Interviewer: The target is the tRNA/rRNA methyltransferase SpoU type domain-containing protein from Nocardia brasiliensis.

Target sequence: MSIRGYYGIGIWHPKRAANVGGLWRSAMSYDAALIATVGRRYATQASDTCATPKSVPLHHYSDIDDLVGHLPHSCPLVAVELDSRAESLTAFAHPARAMYLLGAEDHGLPASVLDRCHRIVTVPTPAPWSLNVAVAGTLVMHDRYLKRLRLPVPE

Starting minibinder: SEYAEEGRRAYERILGLLERLARGGLSDEERERAFAEIASIYRRNAARLRARALGDPKLMKFLFNALTLAQSDDEEERREIVREMLAVARSR

In silico complex, binder last:
Amino acid sequence: MSIRGYYGIGIWHPKRAANVGGLWRSAMSYDAALIATVGRRYATQASDTCATPKSVPLHHYSDIDDLVGHLPHSCPLVAVELDSRAESLTAFAHPARAMYLLGAEDHGLPASVLDRCHRIVTVPTPAPWSLNVAVAGTLVMHDRYLKRLRLPVPE
Amino acid sequence: SEYAEEGRRAYERILGLLERLARGGLSDEERERAFAEIASIYRRNAARLRARALGDPKLMKFLFNALTLAQSDDEEERREIVREMLAVARSR
């Protein structure tokens, strides 16, 4: 098998357990290497008992410095946000190794956090409203998955 | 437990191979075998290593760097990763 890269997906200060759980389920489906929370701890839910060999580990970083200081070699931090500096997901060339970071449900990513990110990507939609955080993360993971496939490449 | 002990042994075996790589003096063939062995240990023990790393950001970084190293074919990148992984291990 050729080199495939890897990625993690994180949520800044998650407020609702359903969003973390939903994103975690998507991360398992899209073979993310890690799901993370930053700043605000995620309380364990009964539905989170996925103790399989293919489970995506959930990790907590205390703050943005903790996250940035523990990024693997050559693994950029990619914010997923509505921002004037953002690249559109449509044209986004996903790095071979990446940590994607989603903002809090109500407030997104603070400017100070965005300033620490190496790239910013936005999920384009026709409506002006932001997407639910778990939905946005899932779309980014799906886009990465499709862009690694040559259609109509057989298995 | 046996499961946890196997994870610990896998981690220590990877660390020992990194130390050999960092000391130098290996032939190109010996170096490639060491990288292949690290990749093999990681693949056979991925779940055990992940379980060991839960709640430990330094160990998570170490393990992702091991995966990067297993996927790398760039010798300069490999040297940098070996150095970074040993620095993390020594800071524990």
């Amino acid at each position: 098998m050729s080199i495939r890269g890897y990625y993690g997906i994180g949520i800044w200060h998650p407020k609702r357990a359903a969003n973390v759980g939903g994103l975690w389920r998507s991360a398992m489906s899209y073979d993310a290497a890690l799901i993370a929370t930053v700043g605000r701890r995620y309380a364990t839910q009964a539905s989170d008992t996925c103790a399989t060999p293919k489970s995506v580990p959930l990790h907590h970083y205390s703050d943005i410095d903790d996250l940035v200081g523990h990024l693997p070699h050559s693994c950029p931090l990619v914010a997923v946000e509505l921002d004037s500096r953002a690249e559109s997901l449509t044209a986004f060339a996903h790095p071979a190794r990446a940590m994607y970071l989603l903002g809090a449900e109500d407030h997104g990513l603070p400017a100070s956090v965005l300033d620490r990110c190496h790239r910013i990507v936005t999920v384009p939609t026709p409506a002006p409203w932001s997407l639910n955080v778990a939905v946005a993360g899932t779309l980014v993971m799906h886009d990465r998955y499709l862009k690694r496939l040559r259609l109509p490449v057989p298995e | 437990s046996e499961y946890a002990e196997e994870g610990r042994r896998a981690y220590e075996r990877i660390l020992g191979l990194l130390e050999r790589l960092a000391r130098g003096g290996l032939s190109d063939e010996e170096r490639e075998r060491a990288f292949a062995e690290i990749a093999s240990i990681y693949r056979r023990n991925a779940a055990r290593l992940r379980a060991r790393a839960l709640g430990d950001p330094k160990l998570m970084k170490f393990l992702f760097n091991a995966l990067t190293l297993a996927q790398s074919d760039d010798e300069e990148e490999r040297r940098e990763i070996v150095r970074e992984m040993l620095a993390v291990a020594r800071s524990r």

Designer: Every structure and binding outcome here comes from computation, not experiment.

Interviewer: The first variant changes the binder's aspartate 56 to asparagine and asparagine 65 to leucine. What happens?

Designer: The pair is predicted to diminish binding sharply. Asp56, in a loop, only grazes the target's His59. Asn65, on helix 3, rests against target Pro72 and hydrogen-bonds to the backbone of His73, which a leucine side chain cannot do. That may be the cost, but the variant has no reliable docking position, and neither change is tested alone.

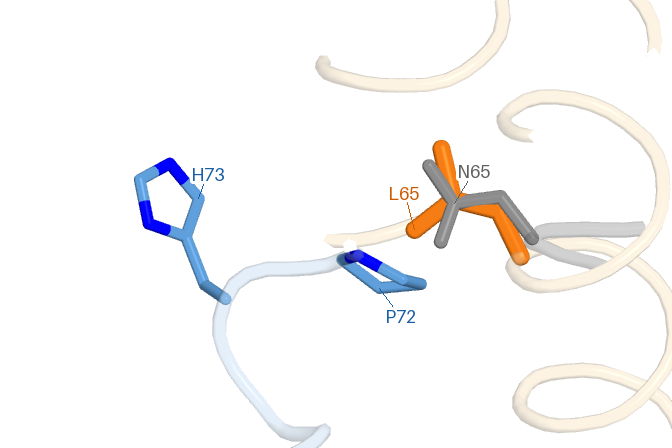
Asparagine 65 to leucine beside target Pro72 and His73, with the old side chain gray, the new one orange and target residues blue. In every panel, a dashed line is a polar contact in that particular model; only those that persist from model to model count as bonds in the text.

Interviewer: What about lysine 61 to asparagine?

Designer: That is also predicted to diminish binding greatly. Lys61, on helix 3, lies along the target's His70 and Leu71 and hydrogen-bonds to the backbone of Gly69. Asparagine is probably too short to do the same, though the new complex is too uncertain to show it.

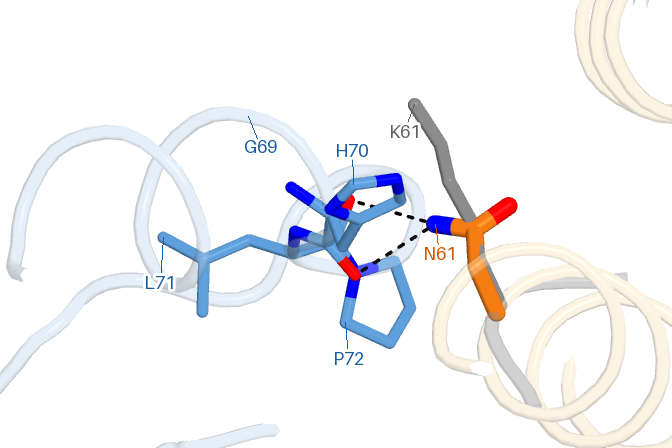
Lysine 61 to asparagine, with target Gly69, His70, Leu71 and Pro72.

Interviewer: And aspartate 73 to proline?

Designer: It is predicted to boost binding greatly, and this becomes the best design so far. The binder's Asp73 sits in the loop between helices 3 and 4, with no lasting target contact, and proline only brushes the target's Arg4. The contacts don't explain the gain. Proline restricts the backbone, so it may steady the loop joining the main contact helices.

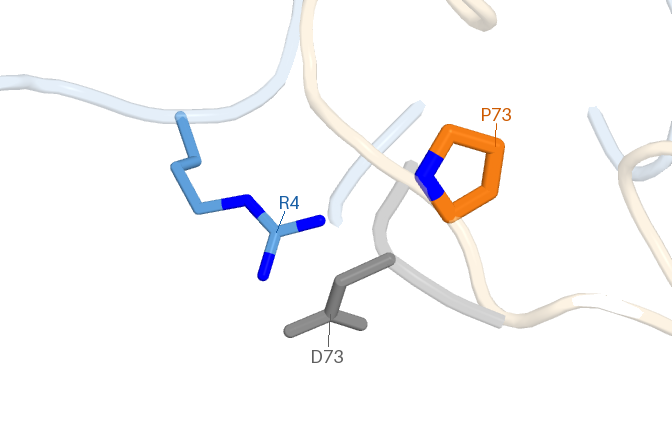
Aspartate 73 to proline, near target Arg4.

Interviewer: With that proline kept, how do phenylalanine 64 to glycine and glutamate 80 to phenylalanine fare?

Designer: Predicted binding is much diminished, with no dependable placement on the target. Phe64, on helix 3, nestles among the target's Tyr6, Ala33, Leu34 and Pro72, and forms a backbone hydrogen bond with Tyr6. Glycine offers no side chain to that hydrophobic patch. On helix 4, phenylalanine cannot replace Glu80's hydrogen bond to target His73. Either loss could matter.

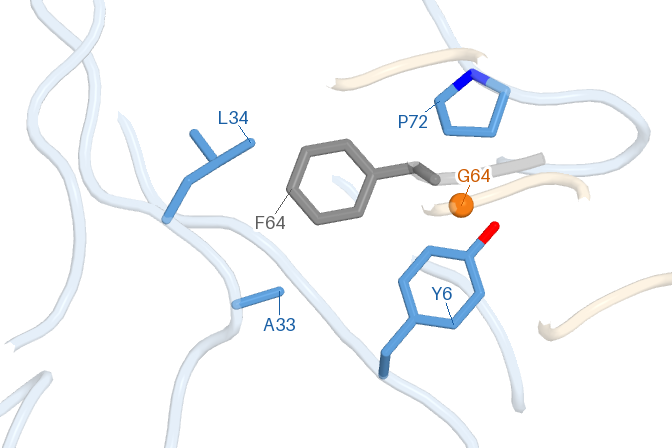
Phenylalanine 64 to glycine, with target Tyr6, Ala33, Leu34 and Pro72.

Interviewer: What does the binder's proline 57 to lysine do?

Designer: It is predicted to diminish binding by a wide margin. The proline, early in helix 3, sits against the target's His59 and His70. Lysine keeps His70, reaches Tyr61 and forms a salt bridge with Asp66, but leaves His59, while the binder's Glu80 loses its hydrogen bond to His73. An exposed salt bridge may be poor compensation for a rigid residue well suited to a helix's first turn.

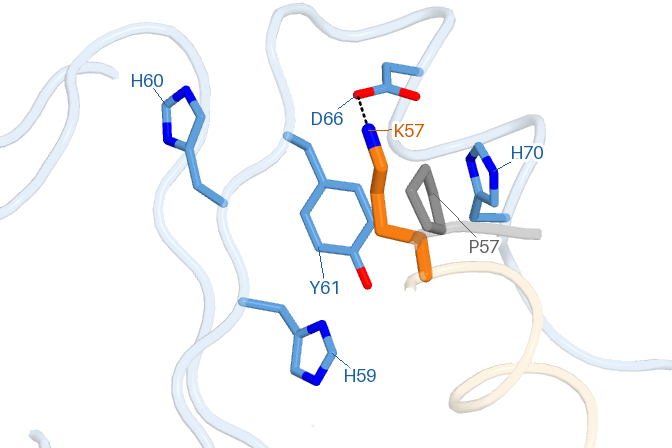
Proline 57 to lysine, with target His59, His60, Tyr61, Asp66 and His70.

Interviewer: How about glutamate 77 to aspartate?

Designer: This is predicted to diminish binding steeply. Glu77, on helix 4, leans on the target's His73 and forms a salt bridge with Arg97. Aspartate, one carbon shorter, loses the bridge and hardly reaches His73. The binder's Gln71 gains a hydrogen bond to Arg97, but Glu80 loses its bond to His73. Reach seems to matter as well as charge.

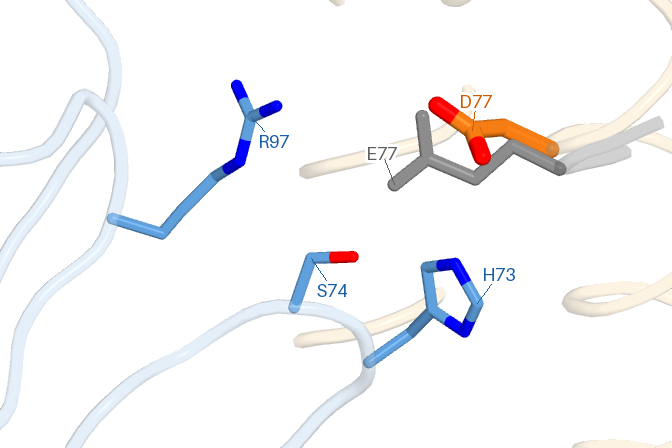
Glutamate 77 to aspartate, with target His73, Ser74 and Arg97.

Interviewer: Suppose phenylalanine 64 goes to histidine and leucine 67 to arginine?

Designer: Together they are predicted to diminish binding severely, and no trustworthy complex emerges. Both original helix 3 residues press against the target's Tyr6. A polar ring and a charged side chain plausibly suit this hydrophobic patch poorly, but their effects can't be separated.

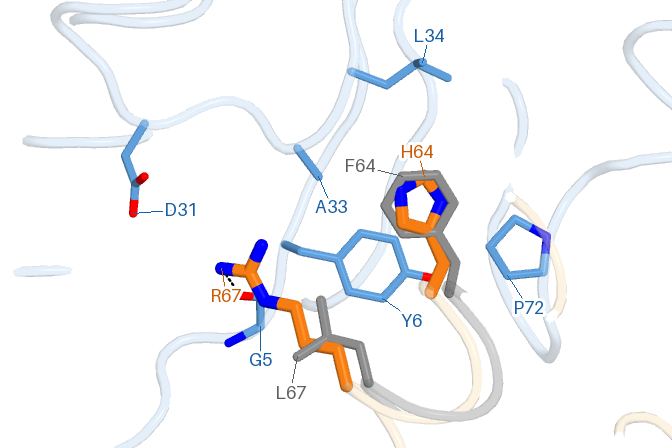
Phenylalanine 64 to histidine and leucine 67 to arginine, with target Gly5, Tyr6, Asp31, Ala33, Leu34 and Pro72.

Interviewer: And threonine 68 to serine?

Designer: That is predicted to boost binding, giving a new best design so far. Thr68, on helix 3, hydrogen-bonds to the target's Tyr6 and touches Arg97. Serine hydrogen-bonds to both. Dropping the methyl group may free the hydroxyl to find a better angle between them.

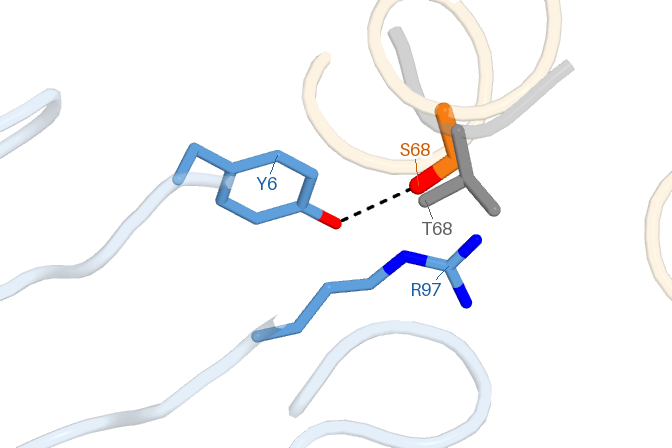
Threonine 68 to serine, with target Tyr6 and Arg97.

Interviewer: With the serine carried forward, what about aspartate 56 to isoleucine plus leucine 67 to glutamine?

Designer: Predicted binding is diminished. Ile56 skims the target's His59 just as aspartate does, and Gln67 still meets Tyr6, so the contacts give no clear explanation. Glutamine may be a poorer partner for the aromatic ring, or isoleucine may suit the loop less well.

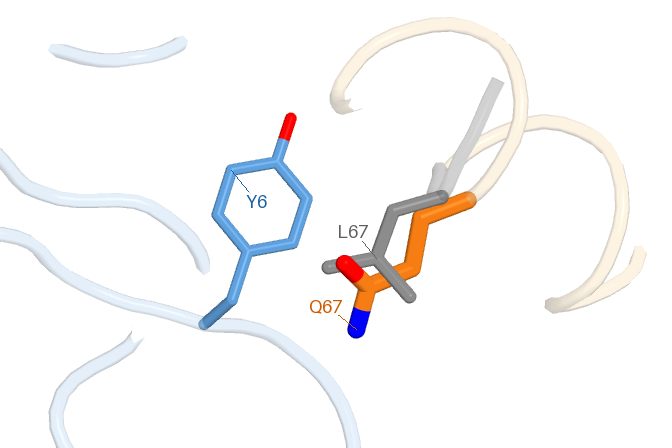
Leucine 67 to glutamine, beside target Tyr6.

Interviewer: How does proline 57 to lysine fare now that Ser68 is present?

Designer: Again it is predicted to diminish binding, though less drastically. Here the proline contacts just the target's His70. Lysine adds Tyr61 and the Asp66 salt bridge, and the binder's Ser68 settles against Arg97. The added contacts don't account for a loss, which again suggests that proline's shape or rigidity matters.

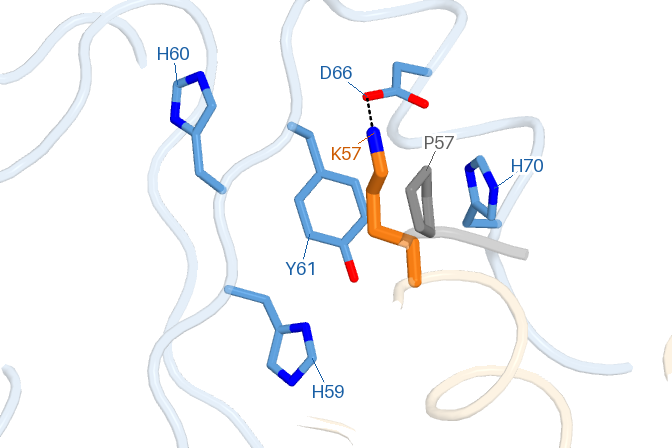
Proline 57 to lysine, with target His59, His60, Tyr61, Asp66 and His70.

Interviewer: What happens with glutamine 71 to threonine?

Designer: The change is predicted to diminish binding heavily. Gln71, late in helix 3, lies against the target's Arg4 and Gly5 and hydrogen-bonds to the Gly5 backbone. Threonine makes only a glancing contact with Gly5. It is polar too, but apparently too short.

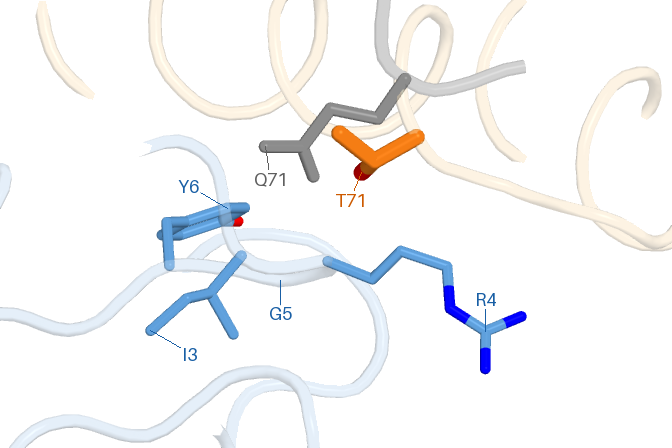
Glutamine 71 to threonine, with target Ile3, Arg4, Gly5 and Tyr6.

Interviewer: And glutamate 84 to asparagine?

Designer: It is predicted to diminish binding. Glu84, on helix 4, rests on the target's His73 and hydrogen-bonds to it. The shorter, neutral asparagine scarcely meets it, and Glu80's bond to that histidine goes too. New contacts from the binder's Ser68 to Arg97 and Pro73 to Ile3 don't seem to compensate.

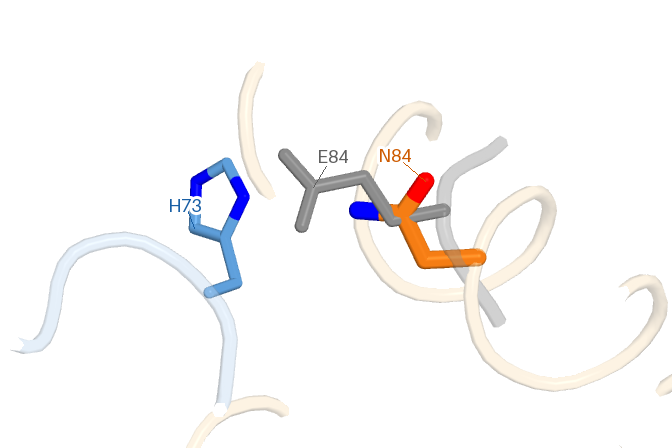
Glutamate 84 to asparagine, beside target His73.

Interviewer: What about lysine 61 to histidine with phenylalanine 64 to valine?

Designer: The combination is predicted to diminish binding greatly, leaving the binder's placement unresolved. Histidine may not lie along the target's His70 and Leu71 as flexible lysine does. Valine is hydrophobic, but short and less favorable in a helix, and may underfill the patch by Tyr6 and Pro72. Neither is isolated here.

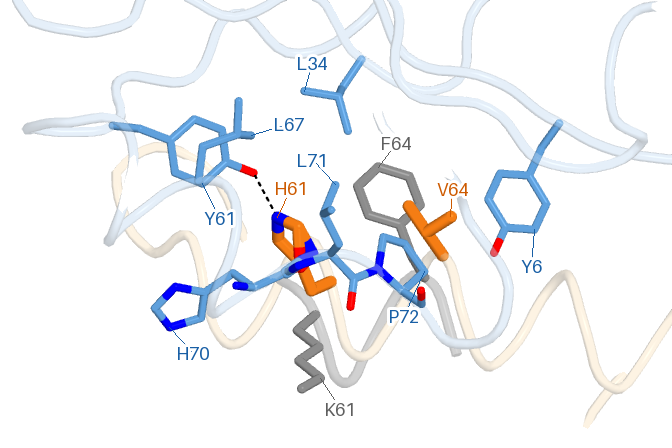
Phenylalanine 64 to valine and lysine 61 to histidine, with target Tyr6, Leu34, Tyr61, Leu67, His70, Leu71 and Pro72.

Interviewer: And phenylalanine 64 to arginine on its own?

Designer: This alone is predicted to diminish binding sharply. No credible complex results, so the new contacts are unknown. The likely problem is putting a charge into the largely nonpolar site that phenylalanine occupies between the target's Tyr6, Ala33, Leu34 and Pro72.

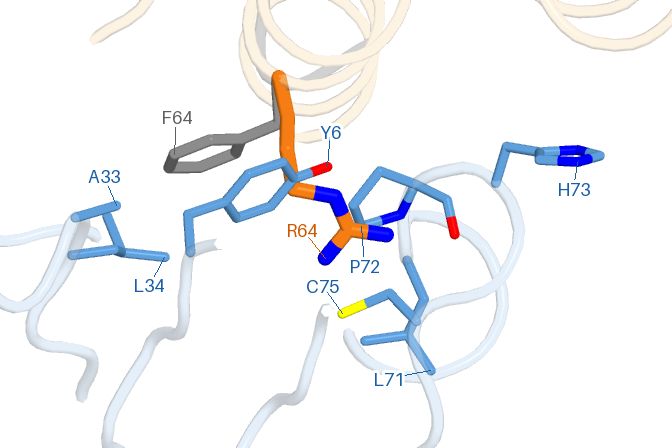
Phenylalanine 64 to arginine, laid onto the earlier design's pose, with target Tyr6, Ala33, Leu34, Leu71, Pro72, His73 and Cys75.

Interviewer: How do proline 73 to isoleucine and glutamate 77 to lysine do?

Designer: They are predicted to diminish binding. The binder's Pro73 just brushes target Arg97 at this stage, and isoleucine makes no persistent contact. Lys77 loses the Arg97 salt bridge and only skims target His73 and Ser74, while Glu84 loses its hydrogen bond to His73. Charge reversal and a looser loop are both plausible causes.

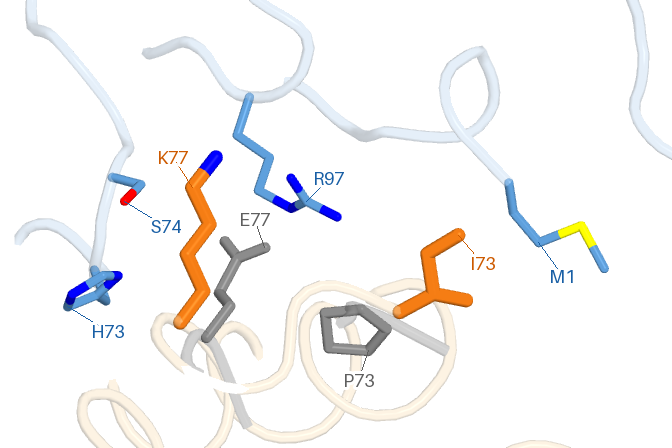
Glutamate 77 to lysine and proline 73 to isoleucine, with target Met1, His73, Ser74 and Arg97.

Interviewer: What about arginine 50 to lysine with phenylalanine 64 to leucine?

Designer: This pair is predicted to boost binding and becomes the best design so far. On helix 2, Lys50 keeps arginine's contact with the target's Pro57 and adds a hydrogen bond to the Ser55 backbone. Leu64 gives up Ala33 and Leu34 but keeps Tyr6, Pro72 and the backbone hydrogen bond. The binder's Met60 also gains contact with target Pro57. Neither change can take the credit alone, but position 64 evidently needn't be aromatic.

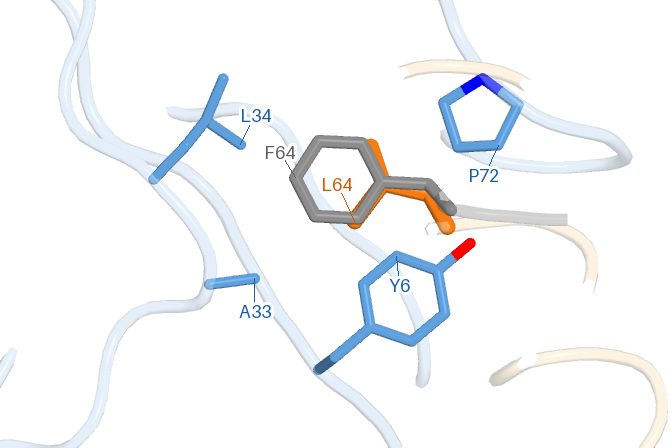
Phenylalanine 64 to leucine, with target Tyr6, Ala33, Leu34 and Pro72.

Interviewer: Keeping both, what of alanine 46 to lysine and isoleucine 81 to leucine?

Designer: Predicted binding is essentially unchanged, so neither is kept. Position 46, on helix 2, has no consistent target contact either way. On helix 4, Leu81 sits against the target's His73 as isoleucine does. The binder's Lys61 gains contact with Pro72, while Leu64 loses its backbone hydrogen bond to Tyr6, and these may offset each other.

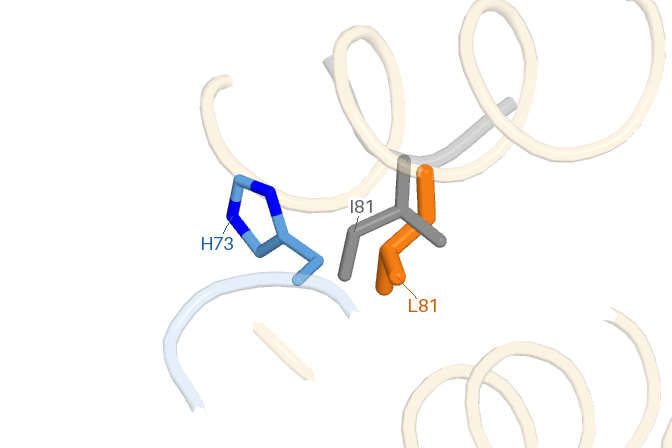
Isoleucine 81 to leucine, beside target His73.

Interviewer: Which design is best overall?

Designer: The one combining aspartate 73 to proline, threonine 68 to serine, arginine 50 to lysine and phenylalanine 64 to leucine. Together these are predicted to boost binding greatly over the start, and the modelled interface is confident.

Final sequence: SEYAEEGRRAYERILGLLERLARGGLSDEERERAFAEIASIYRRNAARLKARALGDPKLMKFLLNALSLAQSPDEEERREIVREMLAVARSR

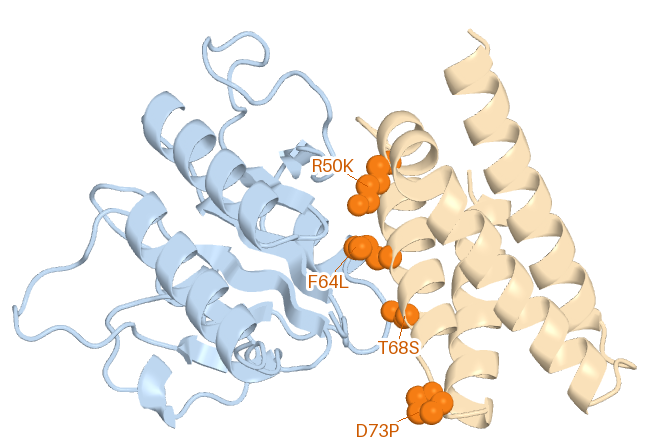
The final complex, with the target pale blue, the binder pale orange and side chains that differ from the start as orange spheres.

Interviewer: So what does this target want from a binder?

Designer: The predictions favor a hydrophobic center on helix 3, with leucine or phenylalanine at 64 against the target's Tyr6 and Pro72, and Leu67 beside Tyr6. Around it they favor polar side chains that reach the target's backbone: Lys61 to Gly69, Asn65 to His73, Gln71 to Gly5 and, from helix 2, Lys50 to Ser55. The support for positions 50, 65 and 67 comes only from paired changes. At 68, serine's small hydroxyl side chain links Tyr6 and Arg97.

On helix 4, they favor glutamates at 77, 80 and 84 around the target's His73, with Glu77 also reaching Arg97, and isoleucine or leucine at 81. Prolines are preferred at binder positions 57 and 73, possibly for their rigidity.

The predictions argue against shortening the side chains at 61, 71, 77 or 84, putting a charge at 64, or trading the proline at 57 for lysine, even though that adds a salt bridge.